The target was a terminase gpP N-terminus-related DNA-binding protein from Corynebacterium: MTKTVRELGYPGRWTLYKWLREPKTPPQPRKQAKTLTHYPYEVKLRAVELFHNGWRPADIAQECCLHTHASVYAWAQRYRKEGQWGLMSKKERAGHGRIPTKAALEKSLPDNPTQLKQQMATLLVEKAVLEKELEIIKKDVSVIPGQLSNKHKTDVVDALRSTFPLAMLLAASGLAASSFYYHLK

Our starting point was a 65-residue minibinder: SRARARARLIREIDREHAEYQRETARLMRRYRDSGGSMATADALVVHAMFFKAFFRLSQRRLVAV

Folding the sequences together gives this model.
């Protein structure tokens, strides 16, 4: 029983945490691949996952509807060096914000314990809100991420208000207090 | 079918989410047991930042199916 948590925690999918921390060398002199921006991040990630599961690049290209299998090698290399960040275009990175290495994240943390604990509390509230939003998206195929209605956001905040301060929930969900009270009834 | 692909993706996301939840509980326990030390708070904050990225990606994958 005491070992199962570690063993259960090591399926290959949890390597995501380690990838985001891969150290990065100075910018390389080689040109960026021109086809890097033609496919969305999700397609490239699927291709790299298949590659790591032992699929041949030609089969991956057919499965992911790629023009050529040659890009799969480049994506796998960037993935090894930079994790999922290396698969995102500049536009996609801007939409997610920057996900730095663990070392960069650690340096960005406040030295003041009060500020650090406030940041922790904010992030835990944001986590809880995202979990509830994901549940809504799983149940309703018509819902588009980032386009949850104010009614849906009200339901999320209402479900969590017994656990977290309302002001933090409204900030994390992007819902105005007036909209919350209007939709609550 | 697309419905079957979406169901497989949901099961994959749920499995990864369960692993994240177990690690969150472990880090919260370490934070509590240390009396709120800076090192354990740092670890929890970094973990929460990666979790947020995972959720954003999971949402986009569900839409793209």
């Amino acid at each position: 029983m005491t070992k199962t948590v570690r063993e259960l925690g090591y399926p290959g999918r949890w390597t995501l945490y380690k990838w985001l921390r891969e150290p990065k060398t100075p910018p390389q002199p080689r040109k960026q691949a021109k086809t890097l921006t033609h496919y969305p991040y999700e397609v490239k990630l699927r291709a790299v996952e298949l590659f790591h599961n032992g699929w041949r690049p030609a089969d991956i290209a057919q499965e992911c509807c790629l023009h050529t299998h040659a890009s799969v090698y480049a994506w796998a290399q960037r993935y090894r060096k930079e994790g999922q960040w290396g698969l995102m275009s500049k536009k996609e990175r801007a939409g997610h914000g920057r996900i730095p290495t663990k070392a960069a994240l650690e340096k960005s943390l406040p030295d003041n314990p009060t500020q650090l604990k406030q940041q922790m509390a904010t992030l835990l509230v944001e986590k809880a809100v995202l979990e509830k939003e994901l549940e809504i998206i799983k149940k309703d195929v018509s819902v588009i991420p980032g386009q949850l209605s104010n009614k849906h956001k009200t339901d999320v905040v209402d479900a969590l208000r017994s656990t977290f301060p309302l002001a933090m929930l409204l900030a994390a969900s992007g819902l105005a207090a007036s909209s919350f009270y209007y939709h609550l009834k | 079918s697309r419905a079957r692909a979406r169901a497989r993706l949901i099961r994959e996301i749920d499995r990864e989410h369960a692993e994240y939840q177990r690690e969150t509980a472990r880090l919260m326990r370490r934070y509590r047991d240390s009396g709120g030390s800076m090192a354990t708070a740092d670890a929890l904050v970094v973990h929460a930042m990666f979790f947020k990225a995972f959720f954003r990606l999971s949402q986009r994958r569900l839409v793209a199916v």

Let's look first at the site. The binder's two helices lay along a helical stretch of the target, where nonpolar Leu116, Met120, Leu123, Leu130 and Leu134 mingled with charged Glu126, Lys127, Glu131 and Lys138. Nearby, the target offered a loop bearing Ile99 and Pro100 and a short helix bearing Lys102 and Leu105. Every structure and outcome here was computed, and none was measured in an assay.

## Design 1

We began with Asp42Met + Gln59Met. Binder Asp42 had rested against target Leu109, and Gln59 against target Ile137 and Pro145. Predicted affinity increased greatly over the start, making this the current lead. Met42 reached target Glu106 and Leu116 as well as Leu109, while Met59 kept the old partners. A nonpolar chain plausibly suited those leucines better than a charge, but the pose shifted and neither replacement was tested alone.

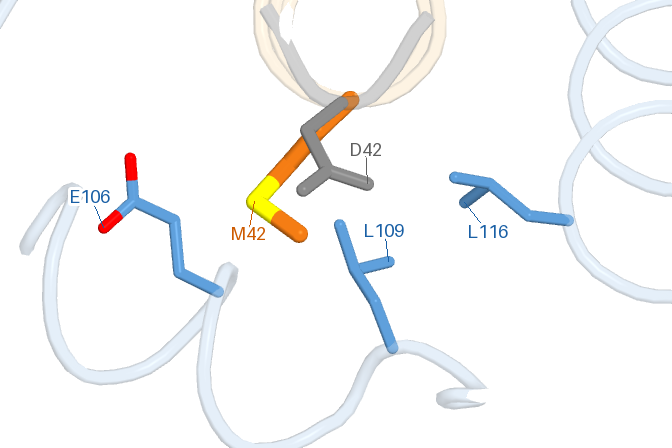
Asp42Met beside target Glu106, Leu109 and Leu116, with the old side chain gray, the new one orange and target residues blue. In every panel, a dashed line is a polar contact in that particular model; some don't hold up in repeat predictions, and the text doesn't count them.

## Design 2

Next came Glu19Gly + Arg56Asn + Val63Ala. Binder Glu19 had hydrogen-bonded to target Tyr10, Arg56 had no regular partner, and Val63 had met target Pro145. Together they tightened predicted binding and were carried forward. Gly19 lost contact, while Asn56 and Ala63 only grazed target His96 and Pro145, respectively. These contacts hardly explain the gain, though the shifted pose brought binder Ile13 onto target Leu134.

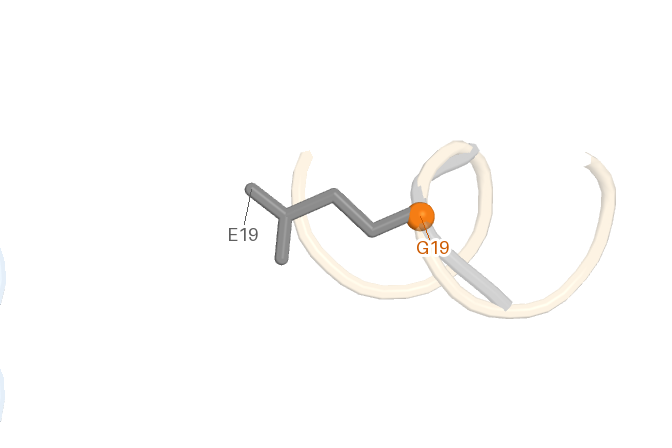
Glu19Gly, with no target residue near enough to draw.

## Design 3

Now consider His17Gly + Met42Asn. Binder His17 had hydrogen-bonded to target Glu131, and Met42 had touched target Glu106 and Leu109. This binder fell far below the current lead in the prediction. Gly17 lost contact, and Asn42 kept only Leu109. The missing hydrogen bond, a helix loosened by glycine or an amide beside leucine could each have contributed.

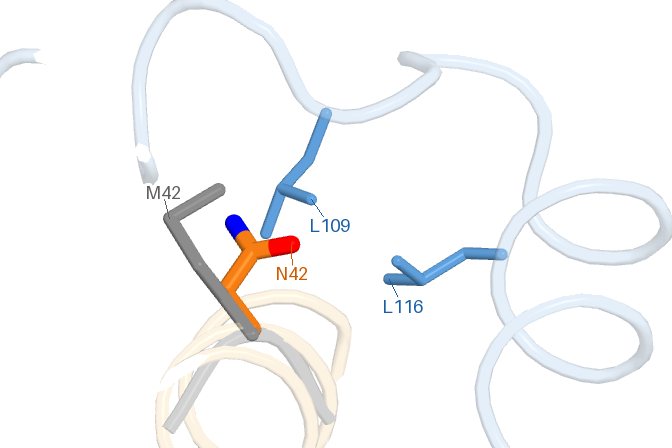
Met42Asn with target Leu109 and Leu116.

## Design 4

In Met42Val + Phe50Leu, the methionine had touched target Glu106 and Leu109, and the phenylalanine target Trp85, Ile99, Lys102 and Leu105. Predicted affinity roughly matched the current lead, which stayed. Val42 retained Leu109, and Leu50 met target Pro100 and Leu105. Smaller nonpolar side chains apparently sufficed in this pairing.

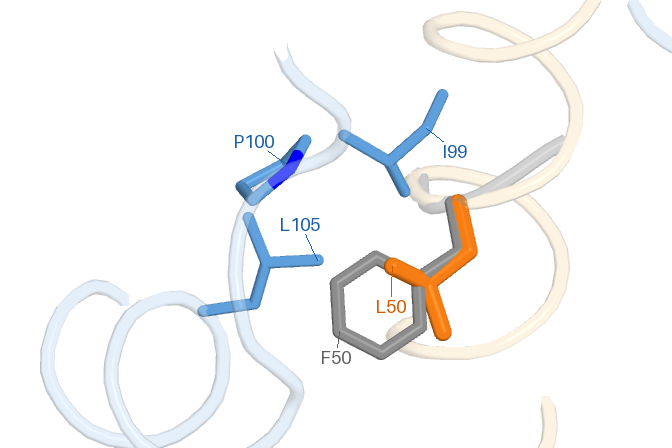
Phe50Leu with target Ile99, Pro100 and Leu105.

## Design 5

Glu12Lys reversed a charge on the first helix that had only brushed target Glu42 and Leu45. It preserved predicted binding, leaving the lead unchanged. Lys12 found no lasting partner, so this position probably mattered little to the interface.

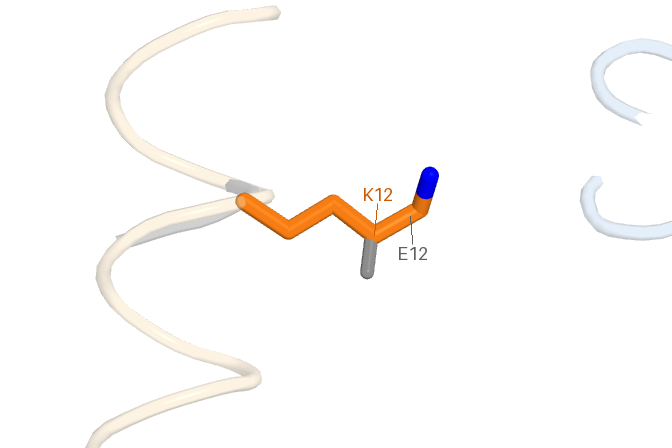
Glu12Lys, with no target residue within drawing distance.

## Design 6

Val45Gln + Phe51Ile + Met59Ile ran along the second helix. Binder Val45 had sat among target Leu109, Gln119, Met120 and Leu123; Phe51 against target Lys127, Leu130 and Glu131; and Met59 against target Ile137 and Pro145. This binder was predicted to underperform the current lead badly. Gln45 added a hydrogen bond to Gln119 and Ile59 reached target Leu134, but Ile51 kept only Lys127. Placing an amide in largely oily surroundings, or losing the ring, may have outweighed those additions.

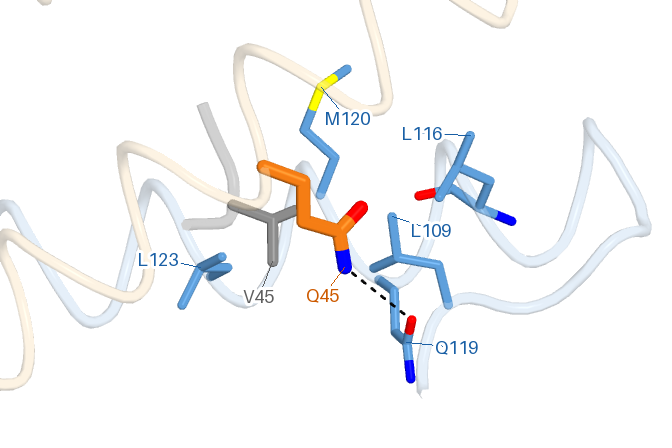
Val45Gln among target Leu109, Leu116, Gln119, Met120 and Leu123.

## Design 7

Met49Gln changed a side chain lying against target Leu105 and Leu123. Computed affinity was about level with the current lead, which was retained. Gln49 touched the same leucines, suggesting that a similar length could make up for greater polarity here.

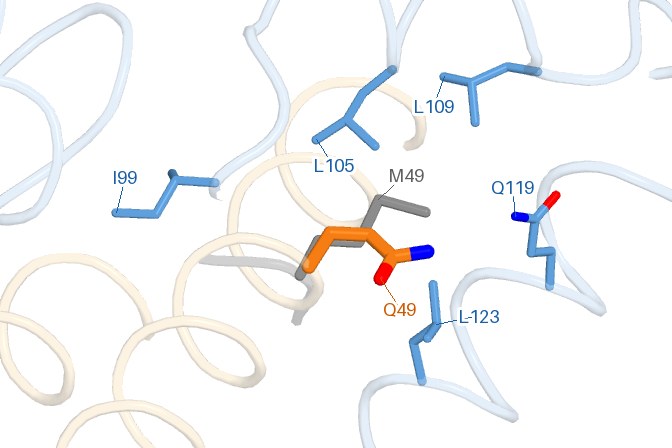
Met49Gln with target Ile99, Leu105, Leu109, Gln119 and Leu123.

## Design 8

Toward the binder's end came Leu57Ala + Arg61Phe. Leu57 had contacted target Tyr41, Met88 and His96, and Arg61 had formed a salt bridge with target Glu42. The pair left modelled binding about the same and was not kept. In a shifted pose, Ala57 lost contact while Phe61 found target Leu16 and Leu20, perhaps an even trade.

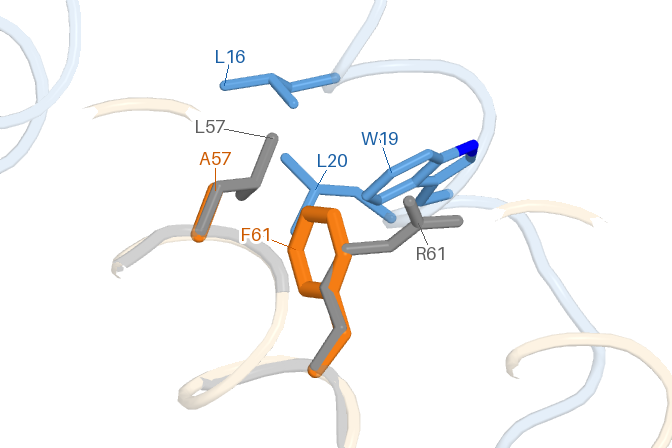
Leu57Ala + Arg61Phe with target Leu16, Trp19 and Leu20.

## Design 9

Phe50Gln put an amide where a ring had touched target Trp85, Ile99, Lys102 and Leu105. This binder outperformed the current lead in the prediction and took its place. Gln50 stayed against Ile99 and hydrogen-bonded to target Lys102 and the backbone of target Pro100, with the pose shifting. Glutamine can both donate and accept hydrogen bonds, which likely suited the polar groups where this loop meets a helix.

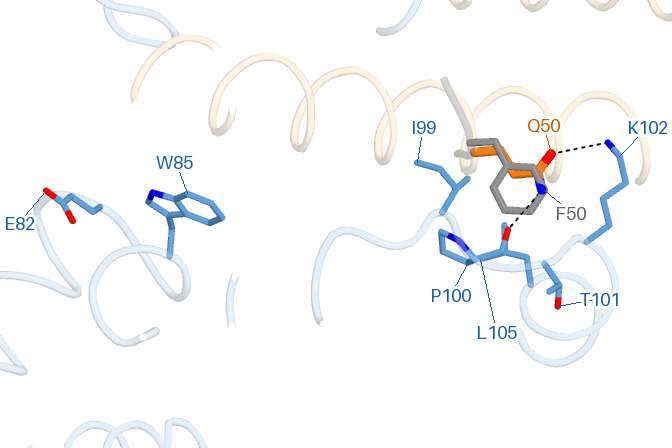
Phe50Gln with target residues including Trp85, Ile99, Pro100, Lys102 and Leu105.

## Design 10

Then came Ala48Leu + Gln50Asp. Binder Ala48 had touched target Leu123, while Gln50 had made the hydrogen bonds we just met. Predicted affinity decreased relative to the current lead. Leu48 added target Leu124, but Asp50 only skimmed target Ile99 and Lys102. Aspartate is shorter and lacks a side-chain donor, a plausible cause, though both replacements came together.

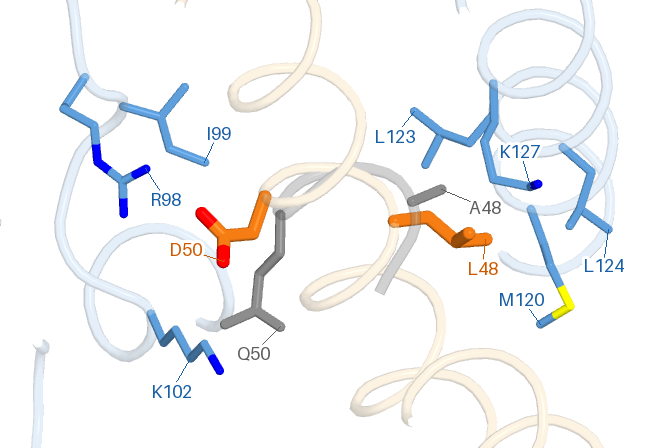
Ala48Leu + Gln50Asp with target residues including Ile99, Lys102, Leu123 and Leu124.

## Design 11

Take Gln50Ile + Met59Tyr + Ala63Met. Binder Gln50 had bonded to target Pro100 and Lys102, Met59 had touched target Ile137 and Pro145, and Ala63 had grazed Pro145. The combination sharply loosened predicted binding. Ile50 met target Lys102 and Leu105 without hydrogen bonds, Tyr59 bonded to the backbone of target Leu130, and Met63 lay against target Ile144 and Pro145. These gains apparently could not offset losing the glutamine and some first-helix contacts.

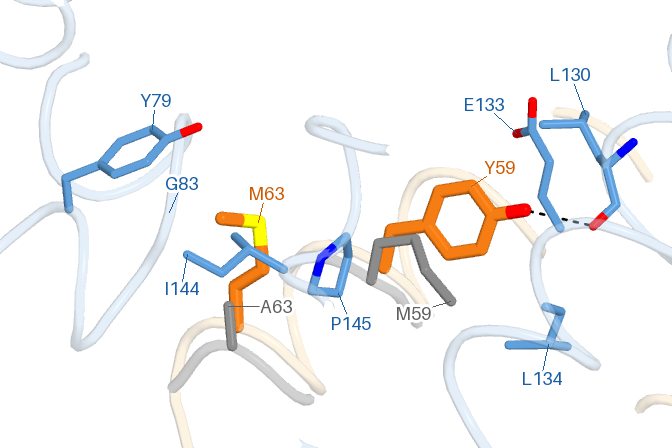
Met59Tyr + Ala63Met with target residues including Leu130, Leu134, Ile144 and Pro145.

## Design 12

Ala53Ser added a hydroxyl to a residue facing target Ile99 and Pro100. This binder was predicted to perform like the current lead, which remained. Ser53 kept only Ile99, and was probably small enough to be accommodated.

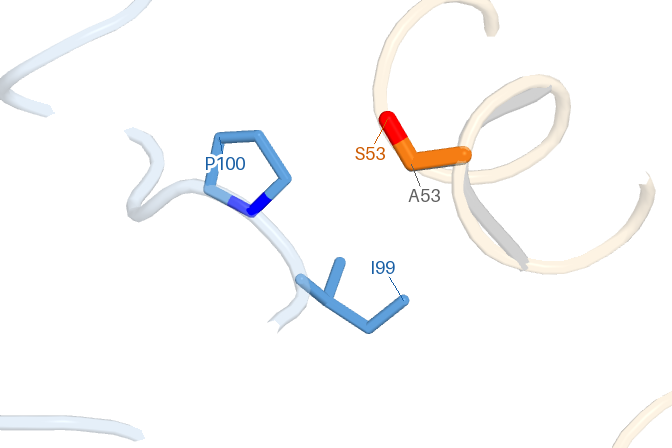
Ala53Ser beside target Ile99 and Pro100.

## Design 13

In Gln50Val + Arg60Asn, the glutamine had engaged target Ile99, Pro100 and Lys102, while the arginine had scarcely reached target Trp85 and Gly97. Expected affinity dropped below the current lead's. Val50 retained only Ile99, and Asn60 brushed Trp85. Since binder position 60 was marginal either way, the lost hydrogen bonds seemed the likelier cause.

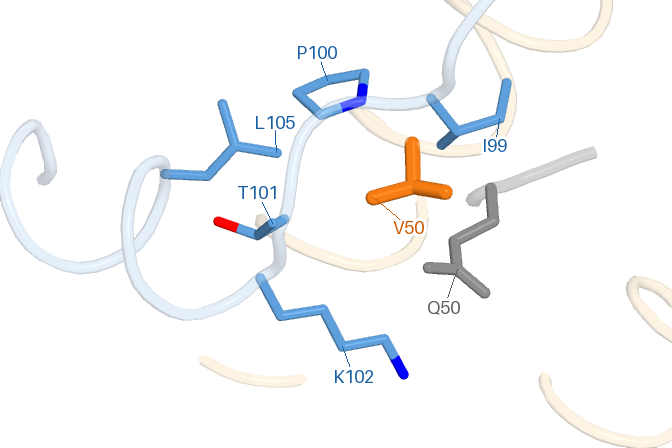
Gln50Val with target Ile99, Pro100, Thr101, Lys102 and Leu105.

## Design 14

Ala7Glu + Phe55Leu altered both helices. Binder Ala7 had no consistent partner, and Phe55 had covered target Leu130 and Leu134. The pair preserved computed binding without displacing the lead. Glu7 remained unengaged, while Leu55 met target Lys127, Leu130 and Glu131, perhaps compensating for leaving Leu134.

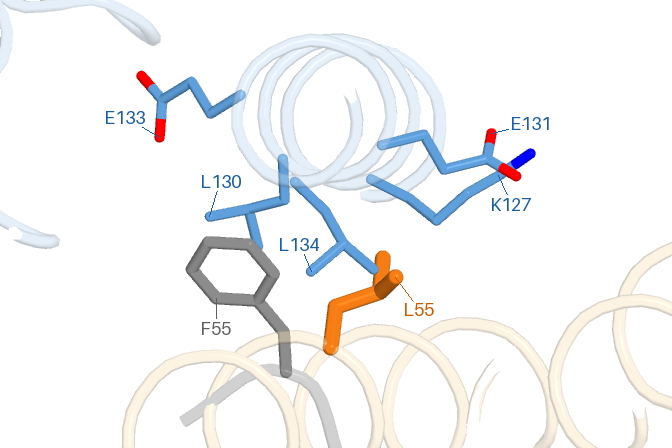
Phe55Leu with target Lys127, Leu130, Glu131, Glu133 and Leu134.

## Design 15

Met42Val + Ala48Leu combined replacements we have already met. Binder Met42 had touched target Leu109 and Leu116, and Ala48 target Leu123. In the prediction, this binder performed like the current lead, which stood. Val42 kept Leu109, and Leu48 spanned target Leu123 and Leu124. That tolerance pointed toward Gln50Asp as the liability in design 10, without proving it.

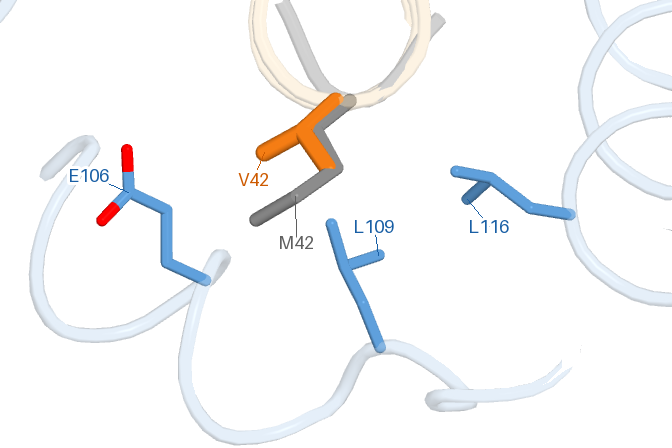
Met42Val with target Glu106, Leu109 and Leu116.

## Design 16

Phe51Lys replaced the ring lying across target Lys127, Leu130 and Glu131. Predicted affinity decreased steeply relative to the current lead. Lys51 kept only Lys127, bringing positive charges together, and first-helix contacts with target Lys127 and Leu134 disappeared. Repulsion and the loss of a broad nonpolar face probably both contributed.

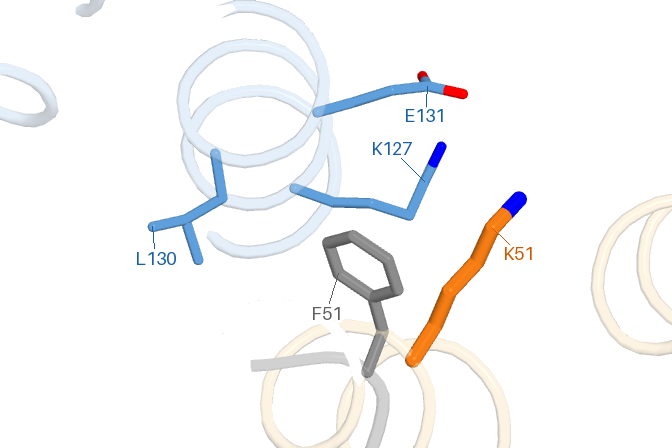
Phe51Lys with target Lys127, Leu130 and Glu131.

## Taking stock

The overall best was design 9, carrying Glu19Gly + Asp42Met + Phe50Gln + Arg56Asn + Gln59Met + Val63Ala: SRARARARLIREIDREHAGYQRETARLMRRYRDSGGSMATAMALVVHAMQFKAFFNLSMRRLAAV

Its interface was confidently modelled, and its predicted binding far exceeded that of the start.

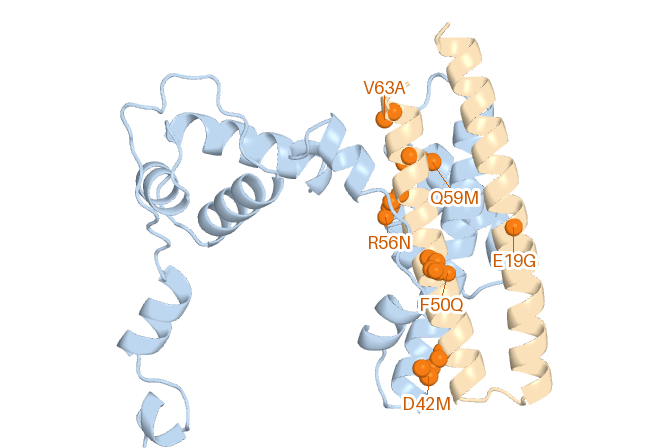
The whole final complex, with the target pale blue, the binder pale orange and side chains differing from the start as orange spheres.

So what did this target want? The binder's second helix carried most of the interface, and the clearest lessons came from neighbours changed singly. At binder position 50, the predictions favored glutamine, able to hydrogen-bond to target Pro100 and Lys102. At 51, they strongly favored phenylalanine over lysine beside target Lys127.

Less certainly, because replacements came in groups, they favored methionine or valine at binder position 42, valine at 45, methionine at 59, and histidine at 17 facing target Glu131. The salt bridges from binder Asp14 to target Lys138 and from binder Lys52 to target Glu126 were present but never tested, while binder positions 12, 49 and 53 tolerated the polar replacements tried.

The predictions argued against a positive charge at 51 and, more tentatively, against amides at 42 and 45, glycine at 17, and giving up the hydrogen bonds at 50.